User: The target is a putative pterin-4-alpha-carbinolamine dehydratase from Pseudomonadota.

Target sequence: MSEDLASQTCTPCRGGVPPLTPDEAEALLPQAPGWDLVDGATRLERRFSFANFAEALAFVDRVGQLAEEQGHHPEISFGWGHATVSWRTKKIKGLHRNDFIMAVRSGELVG

Starting antibody Fv: VH: EVQLVESGGGLVKPGGSLKLSCAASGFTRYLFIMSWVRQTPEKRLEWVAMINAASSRIYYPDSVKGRFTISRDNAKNTLYLQMSSLRSEDTAMYYCARSKFGAILAYWGQGTLVTVSA VL: DIQMTQSPASQSASLGESVTITCLASQTIFENVAWYQQKPGKSPQLLIYAADYLEDGVPSRFSGSGSGTKFSFKISSLQAEDFVSYYCQQDFSYPLTFGGGTKLEIK

Predicted starting complex, target first:
């Protein structure tokens, strides 16, 4: 209802804030199609495919720009024709709403 | 040091148009979300527009949607607000603001006054 | 749209006292709240973000707290320069919205 992640913004996460429970994470996941909950719902991950290395690198650069704008940063691995993006909140050792916001936003950068 | 300087305000009749500018300086890369915020004569603060670095995400409140257009020129480090169909309730001091990150407005210009009156 | 109800609209206090200003959000905004100071004739200045983070260069007598829908902003040991206006703002979702402001006056 008022849970549209695409229109929300990140804010710094305090230490001691409990991570999203698996049930809470599962409830948000439909808004982030293509993303998987991994490591017991403590991390979001999605693999992206491209025609070549230059396209993968360009995508990684766009994700980097978004991360700097929002102040929340991913782990990325990439190579010829692929990139894997991972979101989690290290401070709470799990998932925060920020991670889902960034999953939605970074998924929009394909193309 | 980040500096934001607005210009282009003035007196305008209802139904008129005005274009505001905001010159930004004090950084070497223009990667920040920018906003316009206005303050009415009653001292209420109202956010009126947002644009991201790529100009790919833009938001307005219903009160100005369809009448105001935010844009930016990253090569010139300049933010714009094109205002049209102006009404008396648009009378305000218009501030340019730069986000720290997200929608946290850490840097503000000194404002430019827009007066809409018959 | 998320409404931010800020209270009080005005408050008188003496030097050295403490004051607390509150904002109520019309729905949960988690910790996405900022507090601004505005001196007469000047633009707003960010003091607090993410409910309780102090912006660099802001004196430690300013603090914030809260989560969900209720947020507090406190000034301890009021100094002469603190008798100005203060605003809360939700930065959770667009449209961004501000509280109505609090004018702090010296008694």
């Amino acid at each position: 209802m008022s849970e549209d992640l695409a229109s929300q913004t990140c804010t710094p996460c305090r230490g001691g804030v409990p991570p999203l429970t698996p049930d809470e994470a599962e409830a948000l996941l439909p808004q982030a199609p293509g993303w998987d909950l991994v490591d017991g719902a403590t991390r979001l991950e999605r693999r992206f495919s491209f025609a070549n290395f230059a396209e993968a690198l360009a995508f990684v650069d766009r994700v980097g720009q978004l991360a700097e704008e929002q102040g929340h940063h991913p782990e990325i691995s990439f190579g010829w024709g692929h990139a894997t993006v991972s979101w989690r909140t290290k401070k709470i050792k799990g998932l925060h709403r920020n991670d889902f916001i960034m999953a939605v936003r970074s998924g929009e950068l394909v193309g | 040091e980040v500096q934001l300087v607005e210009s282009g305000g003035g007196l305008v009749k209802p139904g008129g148009s005005l274009k505001l500018s905001c010159a930004a300086s004090g950084f070497t890369r223009y990667l920040f979300i920018m906003s316009w915020v206005r303050q009415t004569p009653e001292k209420r603060l109202e956010w009126v527009a947002m644009i991201n670095a790529a100009s790919s995400r833009i938001y307005y409140p219903d009160s100005v949607k369809g009448r105001f257009t935010i844009s930016r020129d990253n090569a010139k480090n300049t933010l714009y607000l094109q205002m049209s169909s102006l009404r008396s309730e648009d009378t305000a001091m218009y501030y340019c603001a730069r986000s720290k990150f997200g929608a946290i407005l850490a840097y503000w210009g000194q404002g430019t006054l827009v007066t809409v009156s018959a | 749209d998320i409404q931010m109800t800020q209270s009080p609209a005005s408050q008188s206090a003496s030097l050295g006292e403490s004051v607390t200003i509150t904002c109520l959000a019309s729905q949960t905004i988690f910790e996405n709240v900022a507090w601004y100071q505005q001196k007469p004739g000047k633009s707003p200045q960010l003091l607090i973000y993410a409910a309780d983070y102090l912006e660099d260069g802001v004196p430690s007598r300013f603090s914030g707290s809260g989560s969900g829908t209720k947020f507090s902003f406190k000034i301890s040991s009021l100094q002469a320069e603190d008798f100005v206006s203060y605003y809360c703002q939700q930065d959770f979702s667009y449209p961004l919205t501000f509280g109505g402001g609090t004018k702090l006056e010296i008694k």

Expert: All structures and binding effects here come from a computer model's assessment of the interface, not from measurement.

User: Numbering each chain sequentially, with H: for heavy, L: for light and no prefix for the target, what does H:p.Ile33Arg + L:p.Phe92Tyr do?

Expert: Predicted affinity decreases sharply. In the starting design, our template, H:Ile33 rests against Glu69, while L:Phe92 touches Gln8 and Arg97 and hydrogen-bonds to Thr9 backbone to backbone. The mutant cannot be placed reliably on the target, so neither mutation can be singled out.

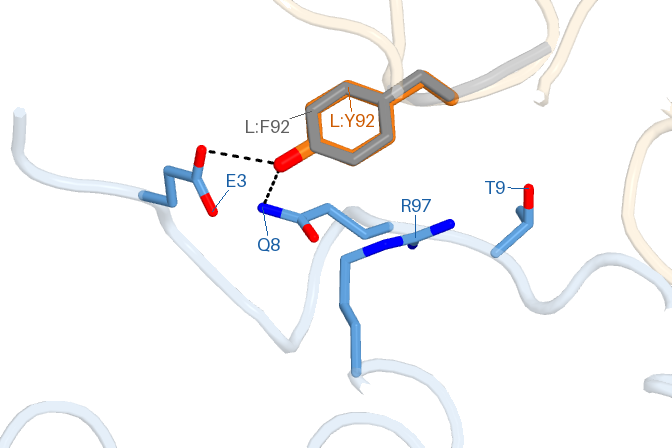
L:p.Phe92Tyr near Gln8, Thr9 and Arg97, with the old side chain gray, the new one orange and target residues blue. Here and below, any dashes link polar atoms that lie close in one sampled model; the text counts only contacts that most of the models share.

User: What about H:p.Leu31Pro?

Expert: It is level with the template by the score and is not kept. In heavy CDR1, leucine packs against Gln65 and hydrogen-bonds to it through its backbone. Proline only grazes Gln65 and Glu69, suggesting those contacts contribute little.

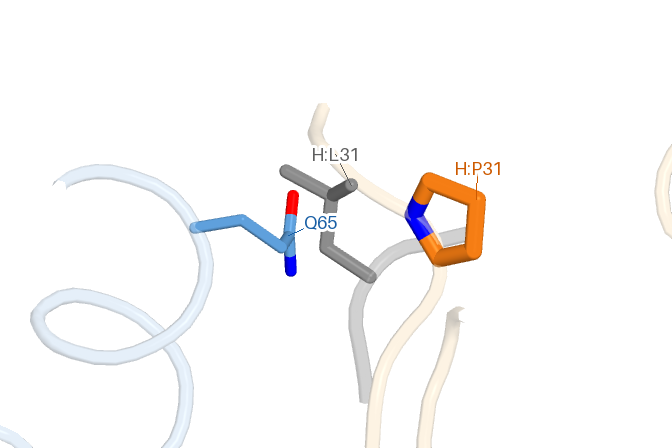
H:p.Leu31Pro beside Gln65.

User: And H:p.Ser56Asn + H:p.Phe101Ile?

Expert: Predicted affinity hardly moves, so the template stays. H:Ser56 has no lasting contact, and asparagine merely brushes Leu109. In heavy CDR3, isoleucine covers Pro12, Gln70 and Gly71 as phenylalanine does, so a nonaromatic hydrophobic side chain seems adequate.

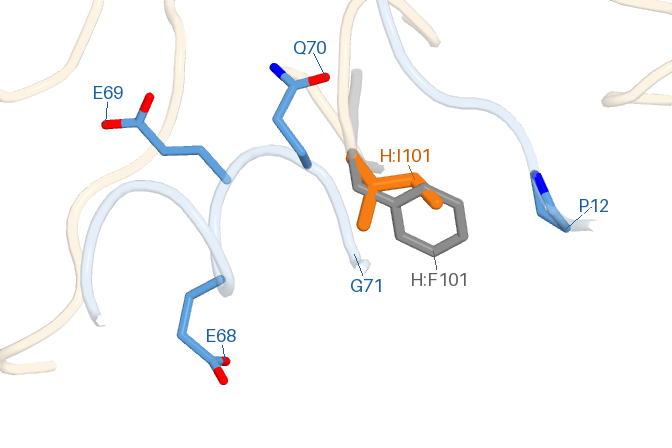
H:p.Phe101Ile with Pro12, Gln70 and Gly71.

User: How does H:p.Arg57Lys + H:p.Gly102Tyr fare?

Expert: It is far inferior by the score. Lysine keeps arginine's salt bridge to Glu108 but loses its hydrogen bond to the Ala6 backbone and its packing on Arg105. Tyrosine contacts Cys10, Thr11, Pro12 and Gln70, but glycine's backbone bond to Glu69 disappears, and H:Phe101 leaves Gln70. The ring may be too bulky here.

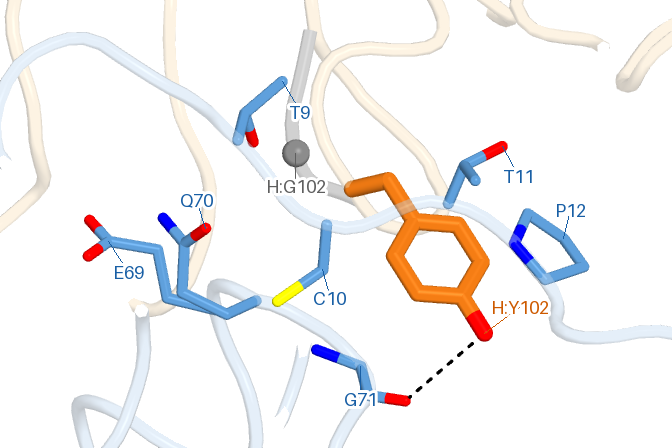
H:p.Gly102Tyr among Cys10, Thr11, Pro12, Glu69 and Gln70.

User: What happens with H:p.Tyr59Arg + H:p.Gly102Pro?

Expert: The pair is expected to hurt. H:Tyr59 hydrogen-bonds to the Ala6 backbone, whereas arginine finds no stable partner. Proline touches Thr9 and Gln70 but has no backbone NH to donate, which may explain the lost Glu69 bond. H:Phe101 again loses Gln70.

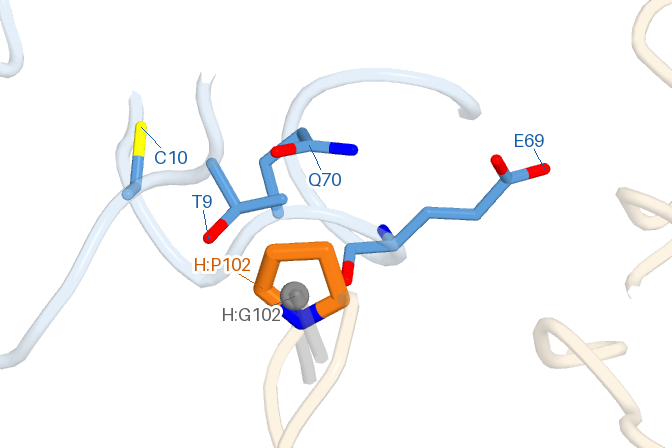
H:p.Gly102Pro near Thr9, Glu69 and Gln70.

User: And H:p.Arg57Ser + L:p.Glu31Asp?

Expert: Predicted affinity decreases. Serine gives up arginine's contacts with Ala6, Arg105 and Glu108, probably for lack of reach. L:Glu31 only skims Thr11, while aspartate forms a salt bridge with Arg14, and L:Ala50 gains a backbone bond to Arg14. These gains apparently fail to compensate.

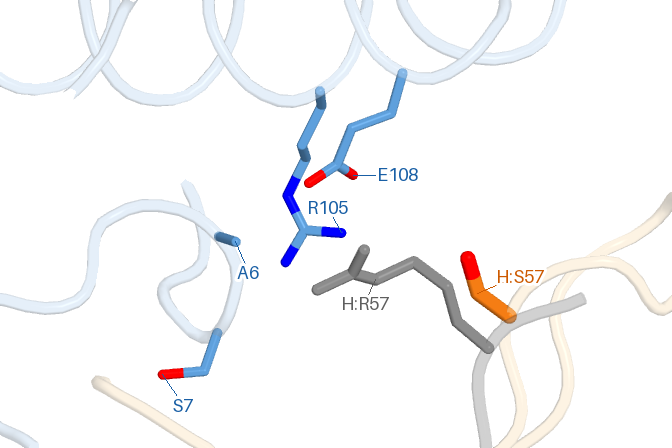
H:p.Arg57Ser with Ala6, Arg105 and Glu108.

User: What does H:p.Ala53Tyr do?

Expert: It is expected to make little difference, and the starting design remains the template. This heavy CDR2 position bonds to Glu69 through its backbone, which works with either side chain. The ring adds no steady contact, and H:Ala103 loses its packing on Thr9.

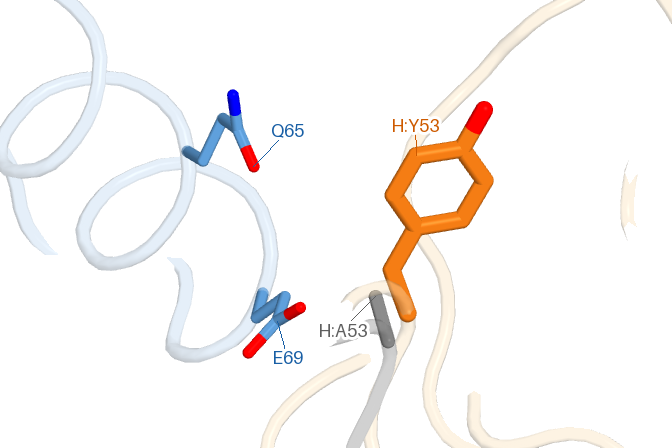
H:p.Ala53Tyr near Gln65 and Glu69.

User: How about H:p.Gly102Ala + L:p.Phe30Gly?

Expert: This is superior by the score and becomes the template. Alanine keeps the backbone bond to Glu69 and adds packing on Cys10 and Gln70, so a methyl may fill the space without the disruption seen with tyrosine or proline. Glycine gives up L:Phe30's contact with Arg97, and L:Asp91 and L:Tyr94 lose contacts with Thr9. Alanine is the likelier contributor, though this round cannot separate the two.

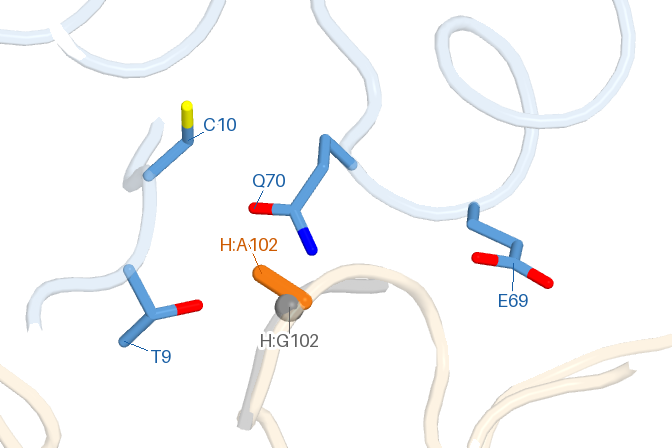
H:p.Gly102Ala with Cys10, Glu69 and Gln70.

User: What follows from H:p.Leu31Phe + H:p.Ala54Gly?

Expert: Predicted affinity is essentially unchanged, and neither is kept. Phenylalanine trades leucine's backbone bond to Gln65 for packing on Gln65 and Glu68, while H:Tyr30 loses Glu68 and H:Phe101 loses Gln70. Neither residue at H:54 holds a target contact.

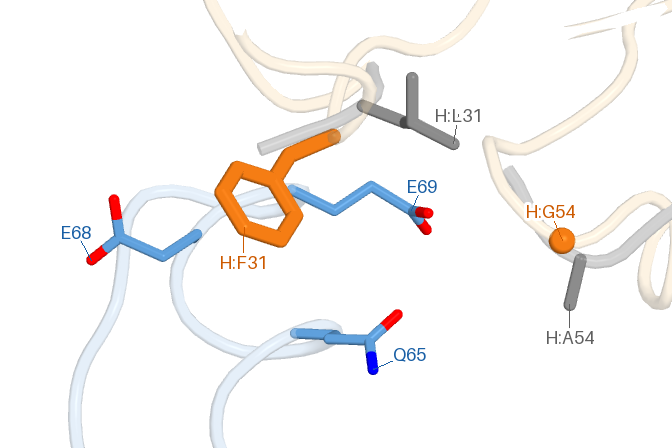
H:p.Leu31Phe + H:p.Ala54Gly near Gln65, Glu68 and Glu69.

User: And H:p.Phe101Asn + H:p.Ile104Val?

Expert: The result is inferior by the score. Asparagine makes only glancing contact where phenylalanine covers Pro12, Gln70 and Gly71, and valine loses isoleucine's faint touch on Thr11 and Pro12. The light chain regains its Thr9 contacts, but losing hydrophobic cover over Pro12 probably matters more.

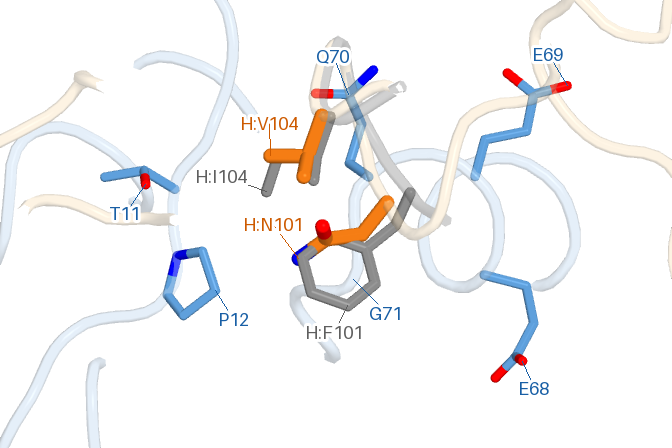
H:p.Phe101Asn + H:p.Ile104Val around Thr11, Pro12, Gln70 and Gly71.

User: What does H:p.Ile33Glu do?

Expert: Predicted affinity increases, making this the new template. Glutamate packs against Glu69 as isoleucine does and adds a hydrogen bond to Gln70, which plausibly outweighs having two negative charges close together. Nearby contacts shift too: L:Asp91 and L:Tyr94 recover Thr9, while H:Phe101 loses Gln70. As a single mutation, it earns the credit.

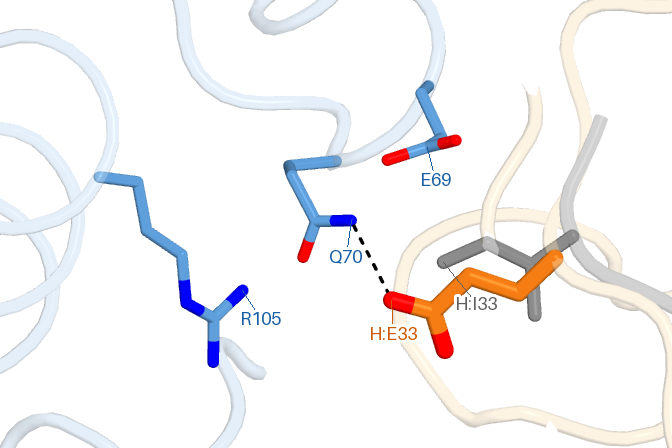
H:p.Ile33Glu with Glu69, Gln70 and Arg105.

User: How does H:p.Arg57Glu + L:p.Asp91Gln compare?

Expert: It is expected to hurt. Arginine packs on Arg105 despite their like charges. Glutamate forms a salt bridge there but sits near Glu108, so it may just exchange one repulsion for another. Glutamine preserves L:Asp91's backbone bond to Thr9, although L:Asn32 loses its own bond to that residue.

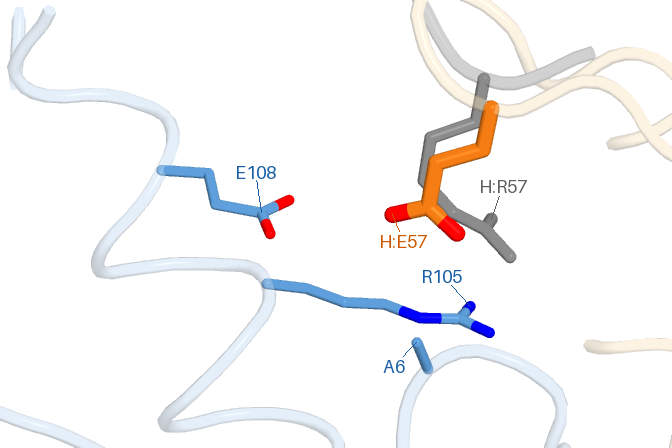
H:p.Arg57Glu near Ala6, Arg105 and Glu108.

User: What about L:p.Asn32Tyr + L:p.Tyr94Ser?

Expert: Predicted affinity decreases. Tyrosine at L:32 retains asparagine's contacts with Thr9 and Thr11 but drops its hydrogen bond to Arg97. Serine loses L:Tyr94's backbone bond to Ser7 and its packing on Thr9. L:Asp91 and L:Phe92 also lose their backbone bonds to Thr9, suggesting light CDR3 loosens its hold.

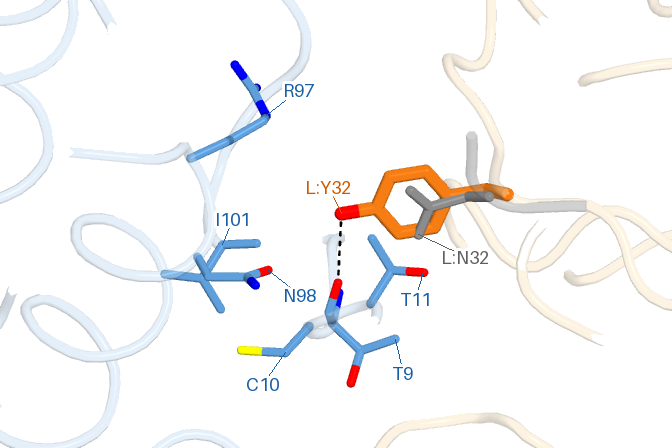
L:p.Asn32Tyr with Thr9, Thr11 and Arg97.

User: And L:p.Asn32Tyr + L:p.Tyr94Gln?

Expert: By the score, this too is inferior to the template. Glutamine keeps the Ser7 backbone bond, but the Arg97 bond and the same light CDR3 contacts with Thr9 vanish. Keeping Ser7 is apparently insufficient. Both rounds add one tyrosine and remove another, so either change could be responsible.

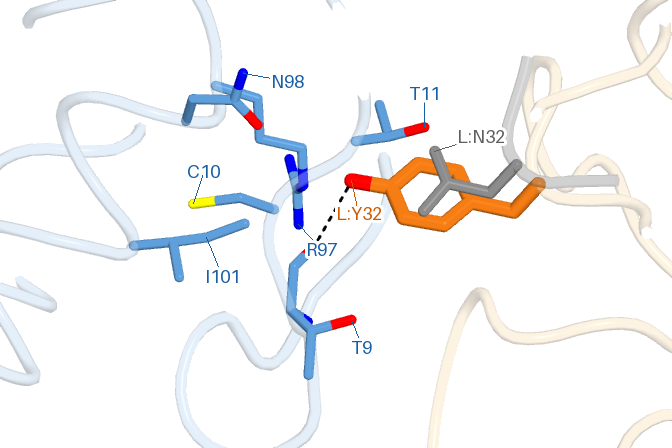
L:p.Asn32Tyr near Thr9, Cys10, Thr11 and Arg97.

User: What happens with H:p.Glu33Ile + H:p.Ala102Gly?

Expert: Restoring these starting residues is expected to hurt. Both positions still contact Glu69, but glutamate's hydrogen bond to Gln70 and alanine's packing on Cys10 and Gln70 are gone. That fits the idea that engaging Gln70 is valuable.

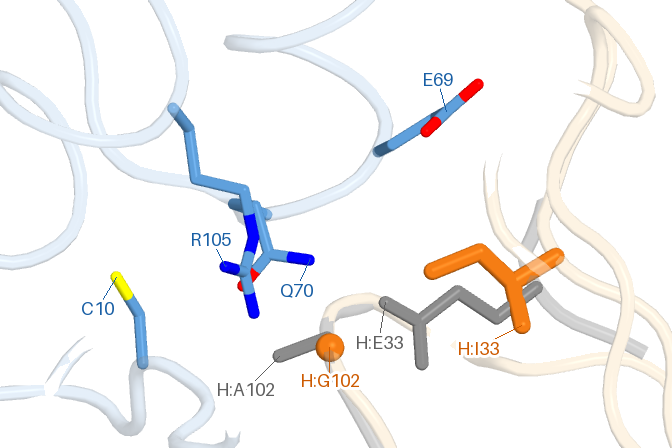
H:p.Glu33Ile + H:p.Ala102Gly with Cys10, Glu69, Gln70 and Arg105.

User: How about H:p.Tyr59His + L:p.Phe92Met?

Expert: Predicted affinity decreases, so the template stands. Methionine reproduces phenylalanine's contacts with Gln8, Thr9 and Arg97. Histidine, like arginine earlier, loses tyrosine's bond to the Ala6 backbone. That is the more likely cause, perhaps because the bond needs a precisely placed hydroxyl.

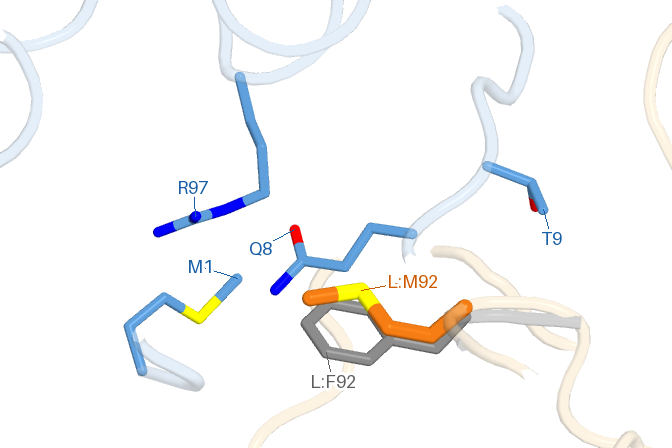
L:p.Phe92Met with Gln8, Thr9 and Arg97.

User: What does L:p.Glu31Asn + L:p.Tyr53Phe do?

Expert: It is expected to help, and both mutations enter the template. L:Glu31, which in the preceding template packs on Arg14 and forms a salt bridge with it, gives way to an asparagine that hydrogen-bonds to the Pro12 backbone. Phenylalanine keeps tyrosine's packing on Pro12 and Arg14, and H:Phe101 regains Gln70. A short polar side chain may suit this loop better, but the individual effects are unresolved.

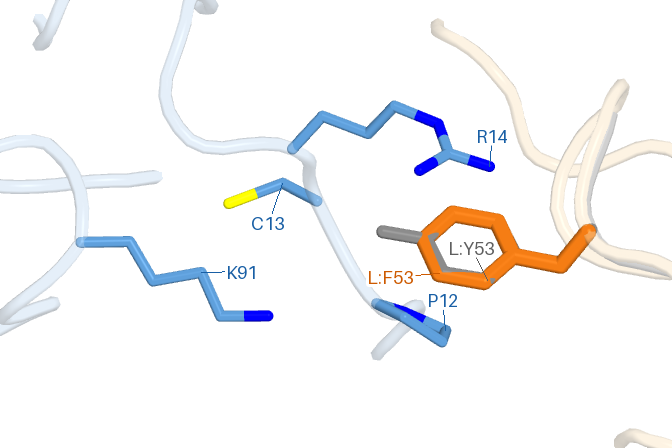
L:p.Tyr53Phe beside Pro12 and Arg14.

User: And H:p.Leu31Pro + H:p.Ala102Gly?

Expert: The pair is inferior by the score and is not kept. Proline loses leucine's packing on Gln65, and glycine loses Cys10 and Gln70 while retaining the Glu69 bond. H:Glu33 gains a backbone bond to Glu69. Since proline alone is neutral in the starting design, the missing methyl is the likelier cause.

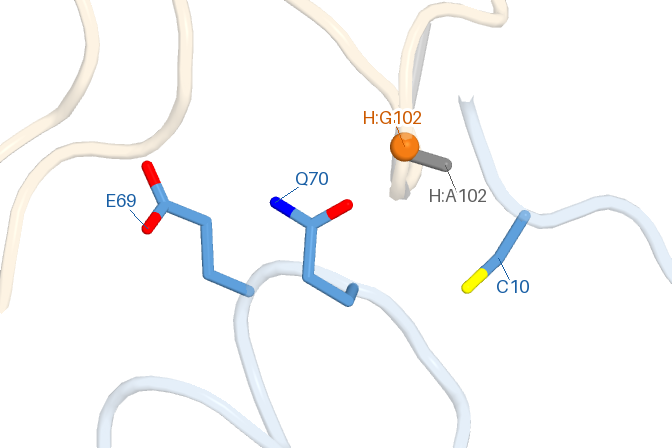
H:p.Ala102Gly near Cys10, Glu69 and Gln70.

User: Which design is best overall?

Expert: The one carrying H:p.Ile33Glu + H:p.Gly102Ala + L:p.Phe30Gly + L:p.Glu31Asn + L:p.Tyr53Phe. It is far superior to the start by the score, with a confidently modelled interface.

Its sequence: VH: EVQLVESGGGLVKPGGSLKLSCAASGFTRYLFEMSWVRQTPEKRLEWVAMINAASSRIYYPDSVKGRFTISRDNAKNTLYLQMSSLRSEDTAMYYCARSKFAAILAYWGQGTLVTVSA VL: DIQMTQSPASQSASLGESVTITCLASQTIGNNVAWYQQKPGKSPQLLIYAADFLEDGVPSRFSGSGSGTKFSFKISSLQAEDFVSYYCQQDFSYPLTFGGGTKLEIK

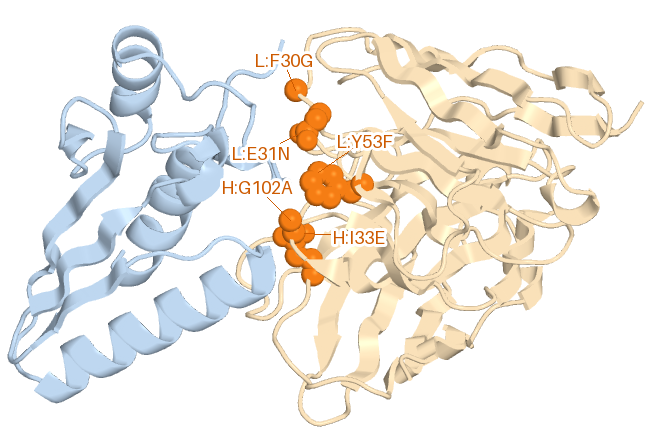
The final complex, with the target pale blue, the binder pale orange and side chains that differ from the start as orange spheres.

User: What does this target want from a binder?

Expert: The predictions favor hydrogen bonds to the backbone from Ala6 to Pro12, together with a close fit around Glu69 and Gln70. At H:102 they prefer alanine, which packs while keeping the Glu69 backbone bond. At H:33 they prefer glutamate, which bonds to Gln70 and, in the final model, forms a salt bridge with Arg105. H:101 suits a hydrophobic side chain over Pro12, and H:Arg57 and H:Tyr59 anchor Ala6, with the arginine also pairing with Glu108.

In the light chain, the favored design has L:Asn31 bonding to Pro12, L:Asn32 bridging Thr9 and Arg97, L:Asp52 and L:Phe53 engaging Arg14, and L:Asp91, L:Phe92 and L:Tyr94 holding Ser7 to Thr9. H:31 and H:53 appear tolerant.

The predictions argue against tyrosine or proline at H:102, arginine at H:33, asparagine at H:101, replacing H:Arg57 or H:Tyr59, and changing L:Asn32 and L:Tyr94 together. These warnings come from paired mutations, so the blame on any one residue is an inference.